Single substitutions in an antibody Fv modelled against a MoaD/ThiS family protein

The target, a MoaD/ThiS family protein from Chitinophagaceae, had the sequence: MDITVLFFGQLAELADTNETVFQSVIDTDALKIQLQQKYPPFADAAYIIAVNKIVTDQNIPLFNGATVALLPPFSGG

The starting Fv had these heavy-chain (VH) and light-chain (VL) variable domains: VH: EVQLVESGGGLVQPGGSLRLSCAASGYTKSVYWTHWVRQAPGKGLEWVGYNNPNNGYTNYNEKFKGRFTISSDKSKNTAYLQMNSLRAEDTAVYYCSREIYWGGSAYWGQGTLVTVSS VL: DIQMTQSPSSLSASVGDRVTITCRASQAIRDFLAWYQQKPGKAPKLLIYSASTLQTGVPSRFSGSGSGTDFTLTISSLQPEDFATYYCQEYLSGEDTFGQGTKVEIK

Predicted complex (target, then binder):
Amino acid sequence: MDITVLFFGQLAELADTNETVFQSVIDTDALKIQLQQKYPPFADAAYIIAVNKIVTDQNIPLFNGATVALLPPFSGG
Amino acid sequence: EVQLVESGGGLVQPGGSLRLSCAASGYTKSVYWTHWVRQAPGKGLEWVGYNNPNNGYTNYNEKFKGRFTISSDKSKNTAYLQMNSLRAEDTAVYYCSREIYWGGSAYWGQGTLVTVSS
Amino acid sequence: DIQMTQSPSSLSASVGDRVTITCRASQAIRDFLAWYQQKPGKAPKLLIYSASTLQTGVPSRFSGSGSGTDFTLTISSLQPEDFATYYCQEYLSGEDTFGQGTKVEIK
Repeated sequence: MDITVLFFGQLAELADTNETVFQSVIDTDALKIQLQQKYPPFADAAYIIAVNKIVTDQNIPLFNGATVALLPPFSGG
Repeated sequence: EVQLVESGGGLVQPGGSLRLSCAASGYTKSVYWTHWVRQAPGKGLEWVGYNNPNNGYTNYNEKFKGRFTISSDKSKNTAYLQMNSLRAEDTAVYYCSREIYWGGSAYWGQGTLVTVSS
Repeated sequence: DIQMTQSPSSLSASVGDRVTITCRASQAIRDFLAWYQQKPGKAPKLLIYSASTLQTGVPSRFSGSGSGTDFTLTISSLQPEDFATYYCQEYLSGEDTFGQGTKVEIK
């Protein structure tokens, strides 16, 4: 089973897709590493992570079938 | 095109239990959340909870935690709402809906009526 | 918990009028705001998601605006088929809260 990643806003343009799938991702820190490996511009991009529609700023475990959303940072308002 | 059909509604006594089903057909997208939403007669919409059928992750309106349980069987493309310790104020039409890609609930069933009365 | 305050609770308008309904969130929800239309005896129908994105098949007279906490649904020229109750919903907080609804009656 896989982790599905959704890209919102300009992040979808950066990835040239609205979604992708990763395998063997144990937590959100590992996901960040795999993201920049698959999509090199993400090494320098700012984004917010939500897991199963819950925004988090902590490293949390990822289980098969989870959906992760990447959101652009807050824009003043 | 997705079609959702709720079933399992009916008349039940206070303190009783009921399980609602939401059968889906025609849908093949991999990322969605199934929601349960209720509407008491003459009242507004009230969100009950959602479920990610791919891994069983579920989130509830705190009001219903402990009494209501949401689940799904992905192989049958069916979601469930188990309601326990029912009260008169739980009388409502219960809808299921599907939210695609975190973009709001685009697909709705027509609802099933639950009446909790002596 | 986020509170969603919708106003007005009801309104009456004539065919052709511009109608505006507002929705206010007690906390910032970015643009994770949806608008639904519900006719008597029917399920809700999604009109707008992401605050301003029109759902496929929804007439262009419907539009949405806002971000953060203050949101607006506008019907630019009210039609007889727009008689319905309208709900906003936040879907960011993990407890996808609906507003209390606005009933639109056609004179």

The site combined a largely hydrophobic strand surface, including target L6, F8, A50, T67, A69 and L71, with loops bearing N52 and K53, G65 and A66, and P72 to F74. At the outset, heavy-chain V31, Y101 and W102 lay over the strands, heavy-chain W33 and CDR-H2 met the region around target N52, and light-chain R30 and F32 reached target L71. Heavy-chain E99 and light-chain D96 formed salt bridges with target K53. Residues were numbered sequentially along each chain, not by an antibody scheme.

Nothing was tested at the bench, and all structures and effects on binding were computed. Each design carried one substitution and was compared with the template, the best design up to that point, which was initially the starting Fv.

Light-chain R30Y was predicted to bind far more weakly. In the template, this CDR-L1 arginine lay against target L71 and F74 and hydrogen-bonded to the backbone of P72. With tyrosine, the model could not place the Fv reliably. A rigid ring may have been unable to follow the path of the long, flexible arginine.

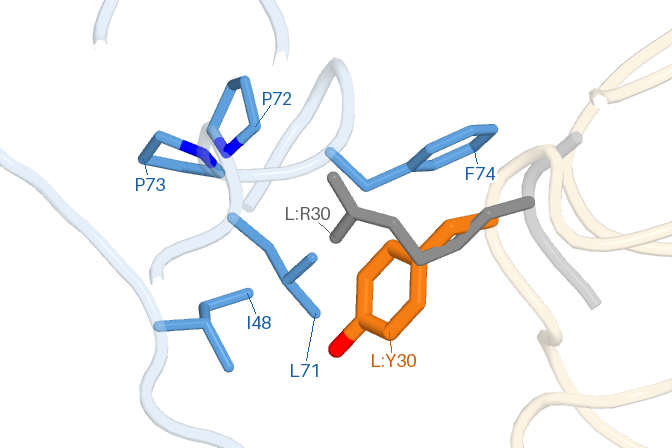
Light-chain R30Y near target L71, P72 and F74, with the old side chain in gray, the new one in orange and target residues in blue. In every panel, a dashed line is a polar contact in that particular model; the text follows the consensus of the predictions, so the two can differ.

The calculation strongly disfavored light-chain R30M, which gave no dependable binding geometry. Methionine retains much of arginine's length and flexibility but has no side-chain hydrogen-bond donor. This suggested that a greasy chain beside target L71 and F74 was insufficient without the bond to P72.

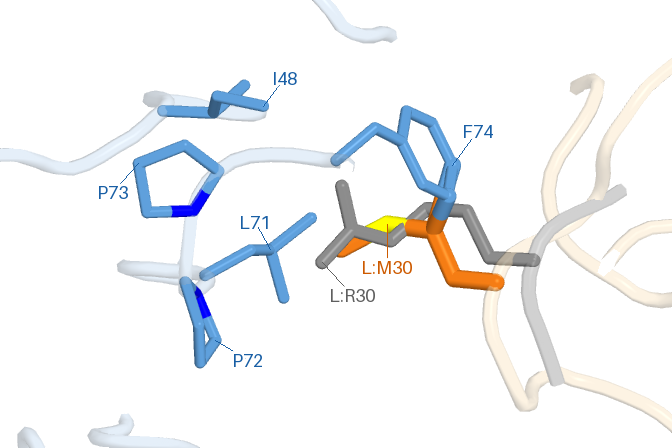
Light-chain R30M beside target L71, P72 and F74.

Heavy-chain N52S left predicted affinity about the same, and the template was retained. The CDR-H2 asparagine had hydrogen-bonded to target N52 and the G65 backbone, whereas serine made no persistent contact. Neighboring heavy-chain Y50, N54 and Y57 also lost interactions, but heavy-chain N55 gained a hydrogen bond to the G65 backbone. That new bond may have offset part of the loss.

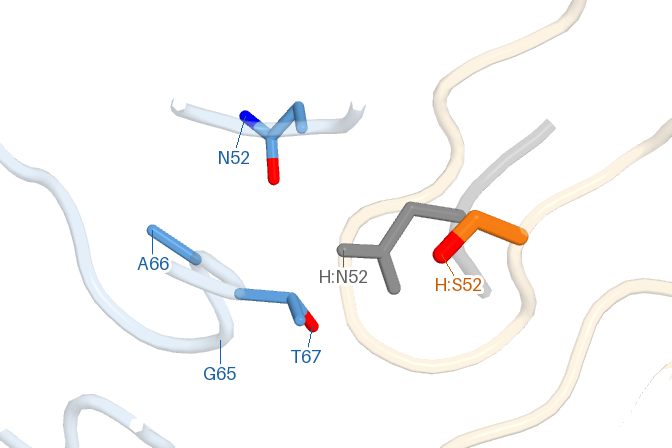
Heavy-chain N52S with target N52, G65, A66 and T67.

Light-chain F32W was much less likely to bind, by the model. The CDR-L1 phenylalanine had rested on target L71, and its replacement left the complex without a well-defined arrangement. Because tryptophan is also aromatic and largely hydrophobic, the likeliest difficulty was fitting its larger ring system into the same space.

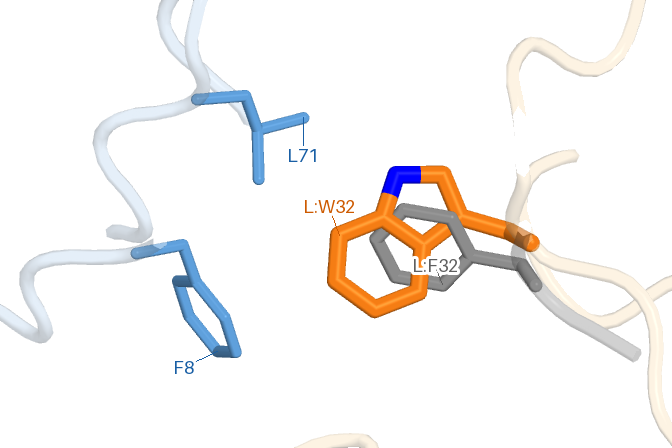
Light-chain F32W near target F8 and L71.

Light-chain L92I was expected to reduce affinity. Leucine at this CDR-L3 position only grazed target K53 and V55, and isoleucine kept just the marginal contact with K53. So small a difference did not readily explain the result, although branching closer to the backbone might have altered the loop.

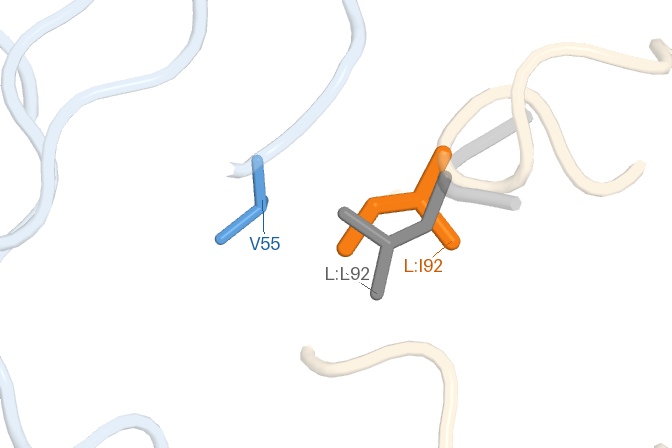
Light-chain L92I beside target V55.

Weaker binding was predicted for heavy-chain N52H. Histidine exchanged the asparagine's hydrogen bonds to target N52 and G65 for a bond to T67. As in the serine design, heavy-chain N55 bonded to the G65 backbone and heavy-chain N54 lost contact with G65. Since serine had been tolerated without the original bonds, the bulk of the imidazole ring was the more plausible cause.

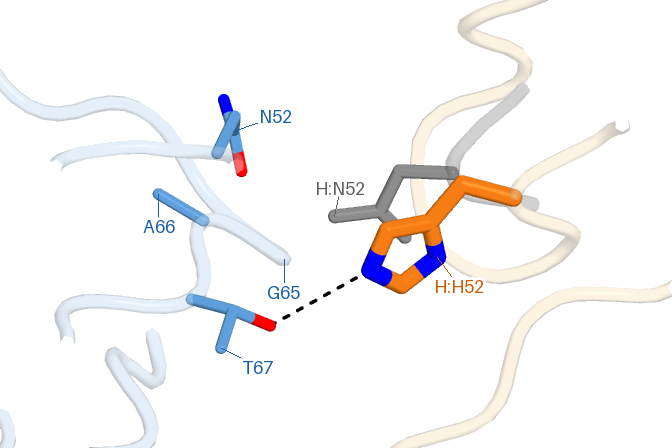
Heavy-chain N52H with target N52, G65, A66 and T67.

Light-chain R30S was expected to reduce affinity sharply. Serine still touched target F74 but lost both L71 and the hydrogen bond to the P72 backbone, presumably because it was too short. Elsewhere, light-chain L92 gained contact with F74 and heavy-chain N55 bonded to G65, while heavy-chain N54 and Y101 parted from target G65 and E19, respectively.

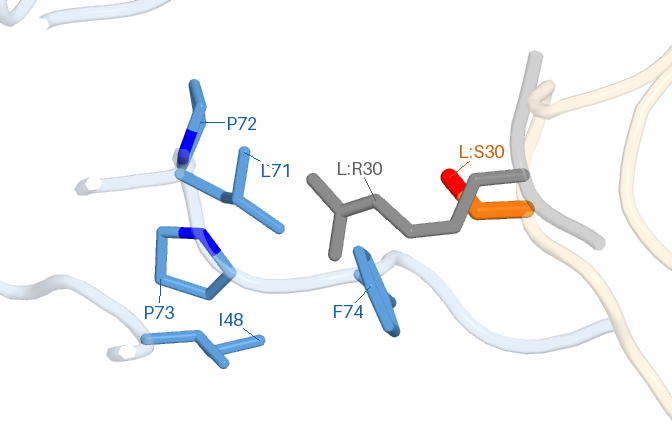
Light-chain R30S near target L71, P72 and F74.

Heavy-chain Y101V was heavily disfavored by the calculation. The CDR-H3 tyrosine had lain across target L6 and E19, one hydrophobic and the other acidic, and no trustworthy complex was obtained with valine. A short, branched hydrocarbon offers nothing to a carboxylate and may also have constrained the loop next to heavy-chain W102.

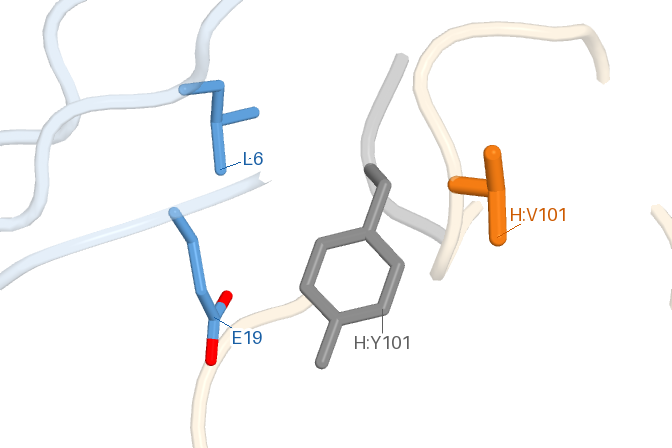
Heavy-chain Y101V, laid onto the earlier design's pose, with target L6 and E19.

With light-chain F32D, the Fv was predicted to bind far more weakly and had no settled position on the target. Aspartate removed the ring that had covered target L71 and put a charge in its place. Taken with the tryptophan design, this suggested that the position needed both nonpolar character and a close match in size.

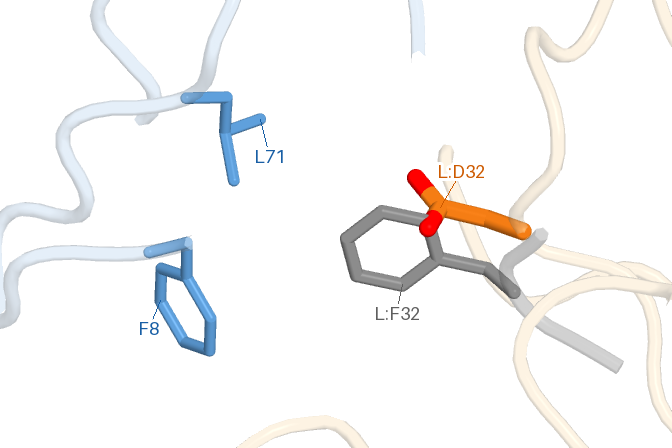
Light-chain F32D near target F8 and L71.

The model rated heavy-chain W33Q much less likely to bind. The CDR-H1 tryptophan had spanned target N52, K53 and T67, and glutamine yielded no convincing docked structure. Although glutamine can form hydrogen bonds, it probably could not replace the broad, flat surface of the indole.

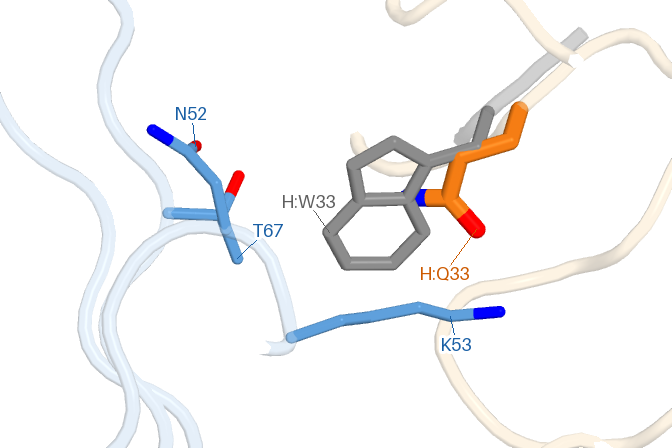
Heavy-chain W33Q with target N52, K53 and T67.

A large drop in affinity was predicted for light-chain R30L. Leucine preserved the arginine's contacts with target L71 and F74 but not its hydrogen bond to P72, which again pointed to the importance of the polar tip. The disturbance also reached the heavy chain, where V31 lost target L6, W102 lost L71, and N52 lost its bond to the G65 backbone.

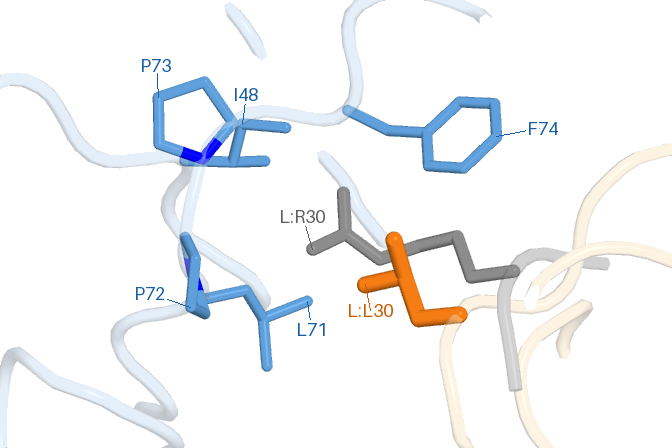
Light-chain R30L beside target L71, P72 and F74.

Heavy-chain Y101N was expected to enhance affinity, and this design became the template. Asparagine kept the contact with target L6 and formed a hydrogen bond to E19, which tyrosine had merely lain against. Heavy-chain N55 gained a bond to the G65 backbone, although heavy-chain V31 left L6 and heavy-chain Y50 and N52 lost their bonds to target N52. Set beside valine, the result suggested that this position favored a polar group and did not require a ring.

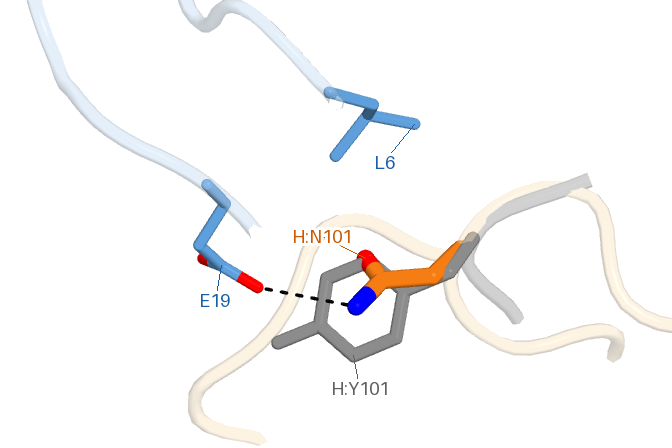
Heavy-chain Y101N with target L6 and E19.

Light-chain R30M, now made on the Y101N template, was again strongly disfavored by the calculation. Here the complex could be modelled: methionine touched target L71, as arginine did, but lacked the hydrogen bond to the P72 backbone. Heavy-chain N101 also lost contact with target L6. The comparison reinforced the inference that arginine supplied more than nonpolar surface.

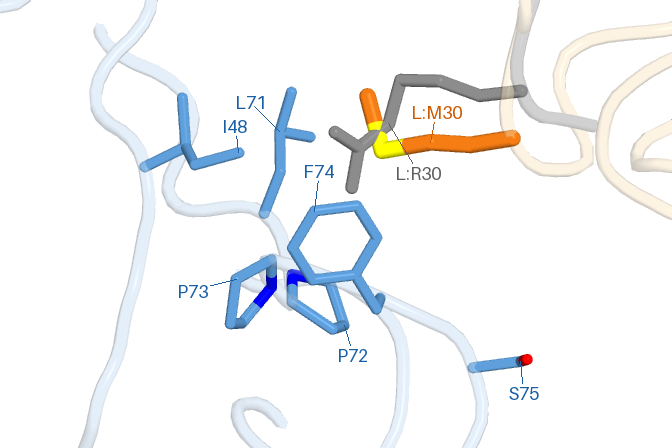
Light-chain R30M near target L71, P72, F74 and S75.

Heavy-chain T34D was predicted to bind more tightly and was carried forward with Y101N. Neither threonine nor aspartate at this CDR-H1 position made a lasting contact with the target, so the contacts did not explain the gain. An indirect effect on the loop bearing heavy-chain W33 was possible but not demonstrated.

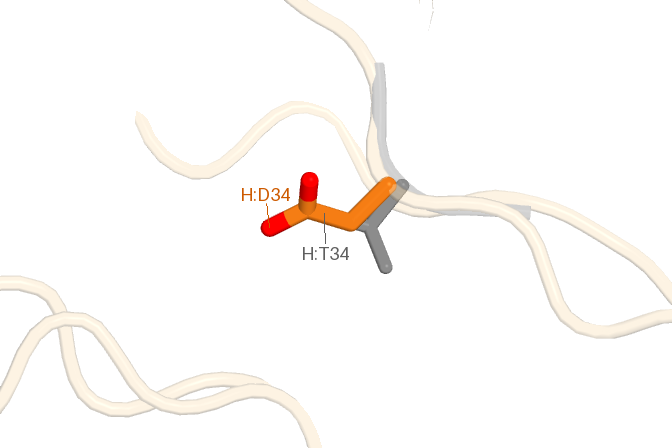
Heavy-chain T34D, with no target residue close enough to be drawn.

Light-chain R30V made binding far less likely, by the model. The template arginine contacted target L71 and F74 and bonded to the P72 backbone, whereas valine retained only F74. Heavy-chain N101 also lost target L6. Valine appeared to lack both the reach and the donor group that this loop called for.

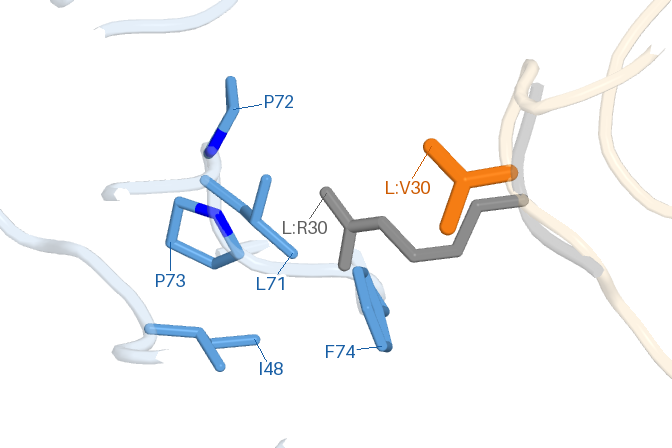
Light-chain R30V beside target L71, P72 and F74.

The calculation favored heavy-chain N55D, which joined Y101N and T34D in the template. The CDR-H2 asparagine had touched target G65 and bonded to its backbone. Aspartate stayed against G65, added A66, and hydrogen-bonded to target N52 instead, plausibly because a carboxylate is a good acceptor for that residue's amide. Heavy-chain W33 gained contact and a hydrogen bond with target N52, and heavy-chain V31 regained L6. Heavy-chain N101 lost both L6 and its bond to E19, so that bond was apparently not essential.

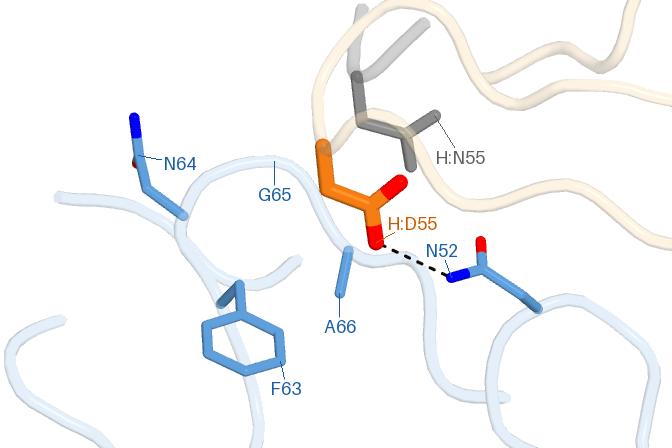
Heavy-chain N55D with target N52, G65 and A66.

Heavy-chain W33E was predicted to bind much more weakly. The template tryptophan hydrogen-bonded to target N52 and covered N52, K53 and T67, while glutamate only brushed K53 and T67 and formed no salt bridge with the lysine. Heavy-chain N101 regained its bond to E19 and heavy-chain W102 picked up target L6 and N52, but heavy-chain V31, N52 and E99 each lost interactions. As with glutamine, a slender polar side chain seemed a poor replacement for the indole.

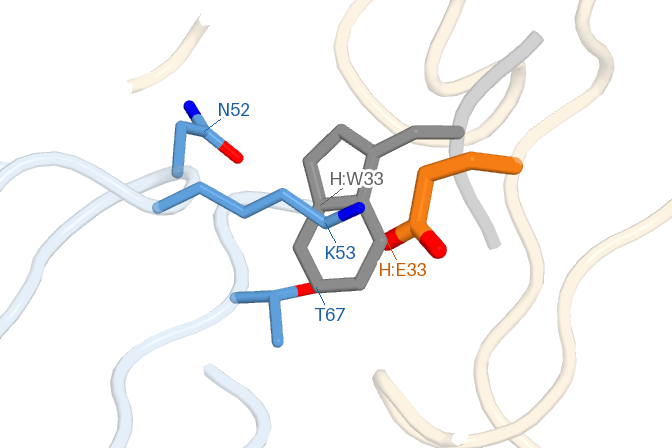
Heavy-chain W33E with target N52, K53 and T67.

The best design overall combined heavy-chain T34D, N55D and Y101N with the unchanged light chain. It was predicted to bind far more tightly than the starting Fv, and its interface was modelled with confidence.

Its sequences were: VH: EVQLVESGGGLVQPGGSLRLSCAASGYTKSVYWDHWVRQAPGKGLEWVGYNNPNDGYTNYNEKFKGRFTISSDKSKNTAYLQMNSLRAEDTAVYYCSREINWGGSAYWGQGTLVTVSS VL: DIQMTQSPSSLSASVGDRVTITCRASQAIRDFLAWYQQKPGKAPKLLIYSASTLQTGVPSRFSGSGSGTDFTLTISSLQPEDFATYYCQEYLSGEDTFGQGTKVEIK

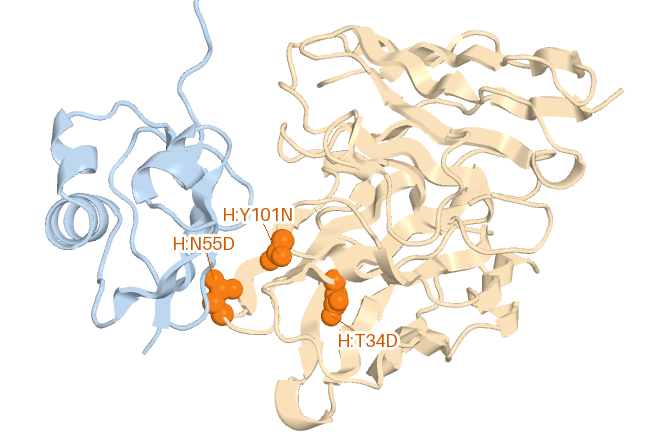
The whole final complex, with the target in pale blue, the Fv in pale orange and side chains that differ from the start as orange spheres.

Taken together, the predictions favored aromatic side chains at the center of this site. Heavy-chain W33 covered target N52, K53 and T67, light-chain F32 met F8 and L71, and heavy-chain W102 lay over F8, A50, K53, A69 and L71. At the edge, they strongly favored arginine at light-chain position 30, probably because it could both lie along target L71 and donate a hydrogen bond to the P72 backbone. Heavy-chain E99 and light-chain D96 supplied acidic partners for target K53, although these two residues, like heavy-chain W102, were never varied.

Around that center, the calculation preferred compact polar residues in the heavy chain: aspartate at position 55 facing target N52, asparagine or serine at 52, and asparagine at 101 and aspartate at 34, though neither of the last two held a steady target contact in the best design. It disfavored every replacement tried for light-chain R30, a larger ring or an acid at light-chain F32, and glutamine or glutamate for heavy-chain W33. Valine at heavy-chain position 101 also carried a large predicted cost, and histidine at heavy-chain 52 and isoleucine at light-chain 92 carried lesser ones.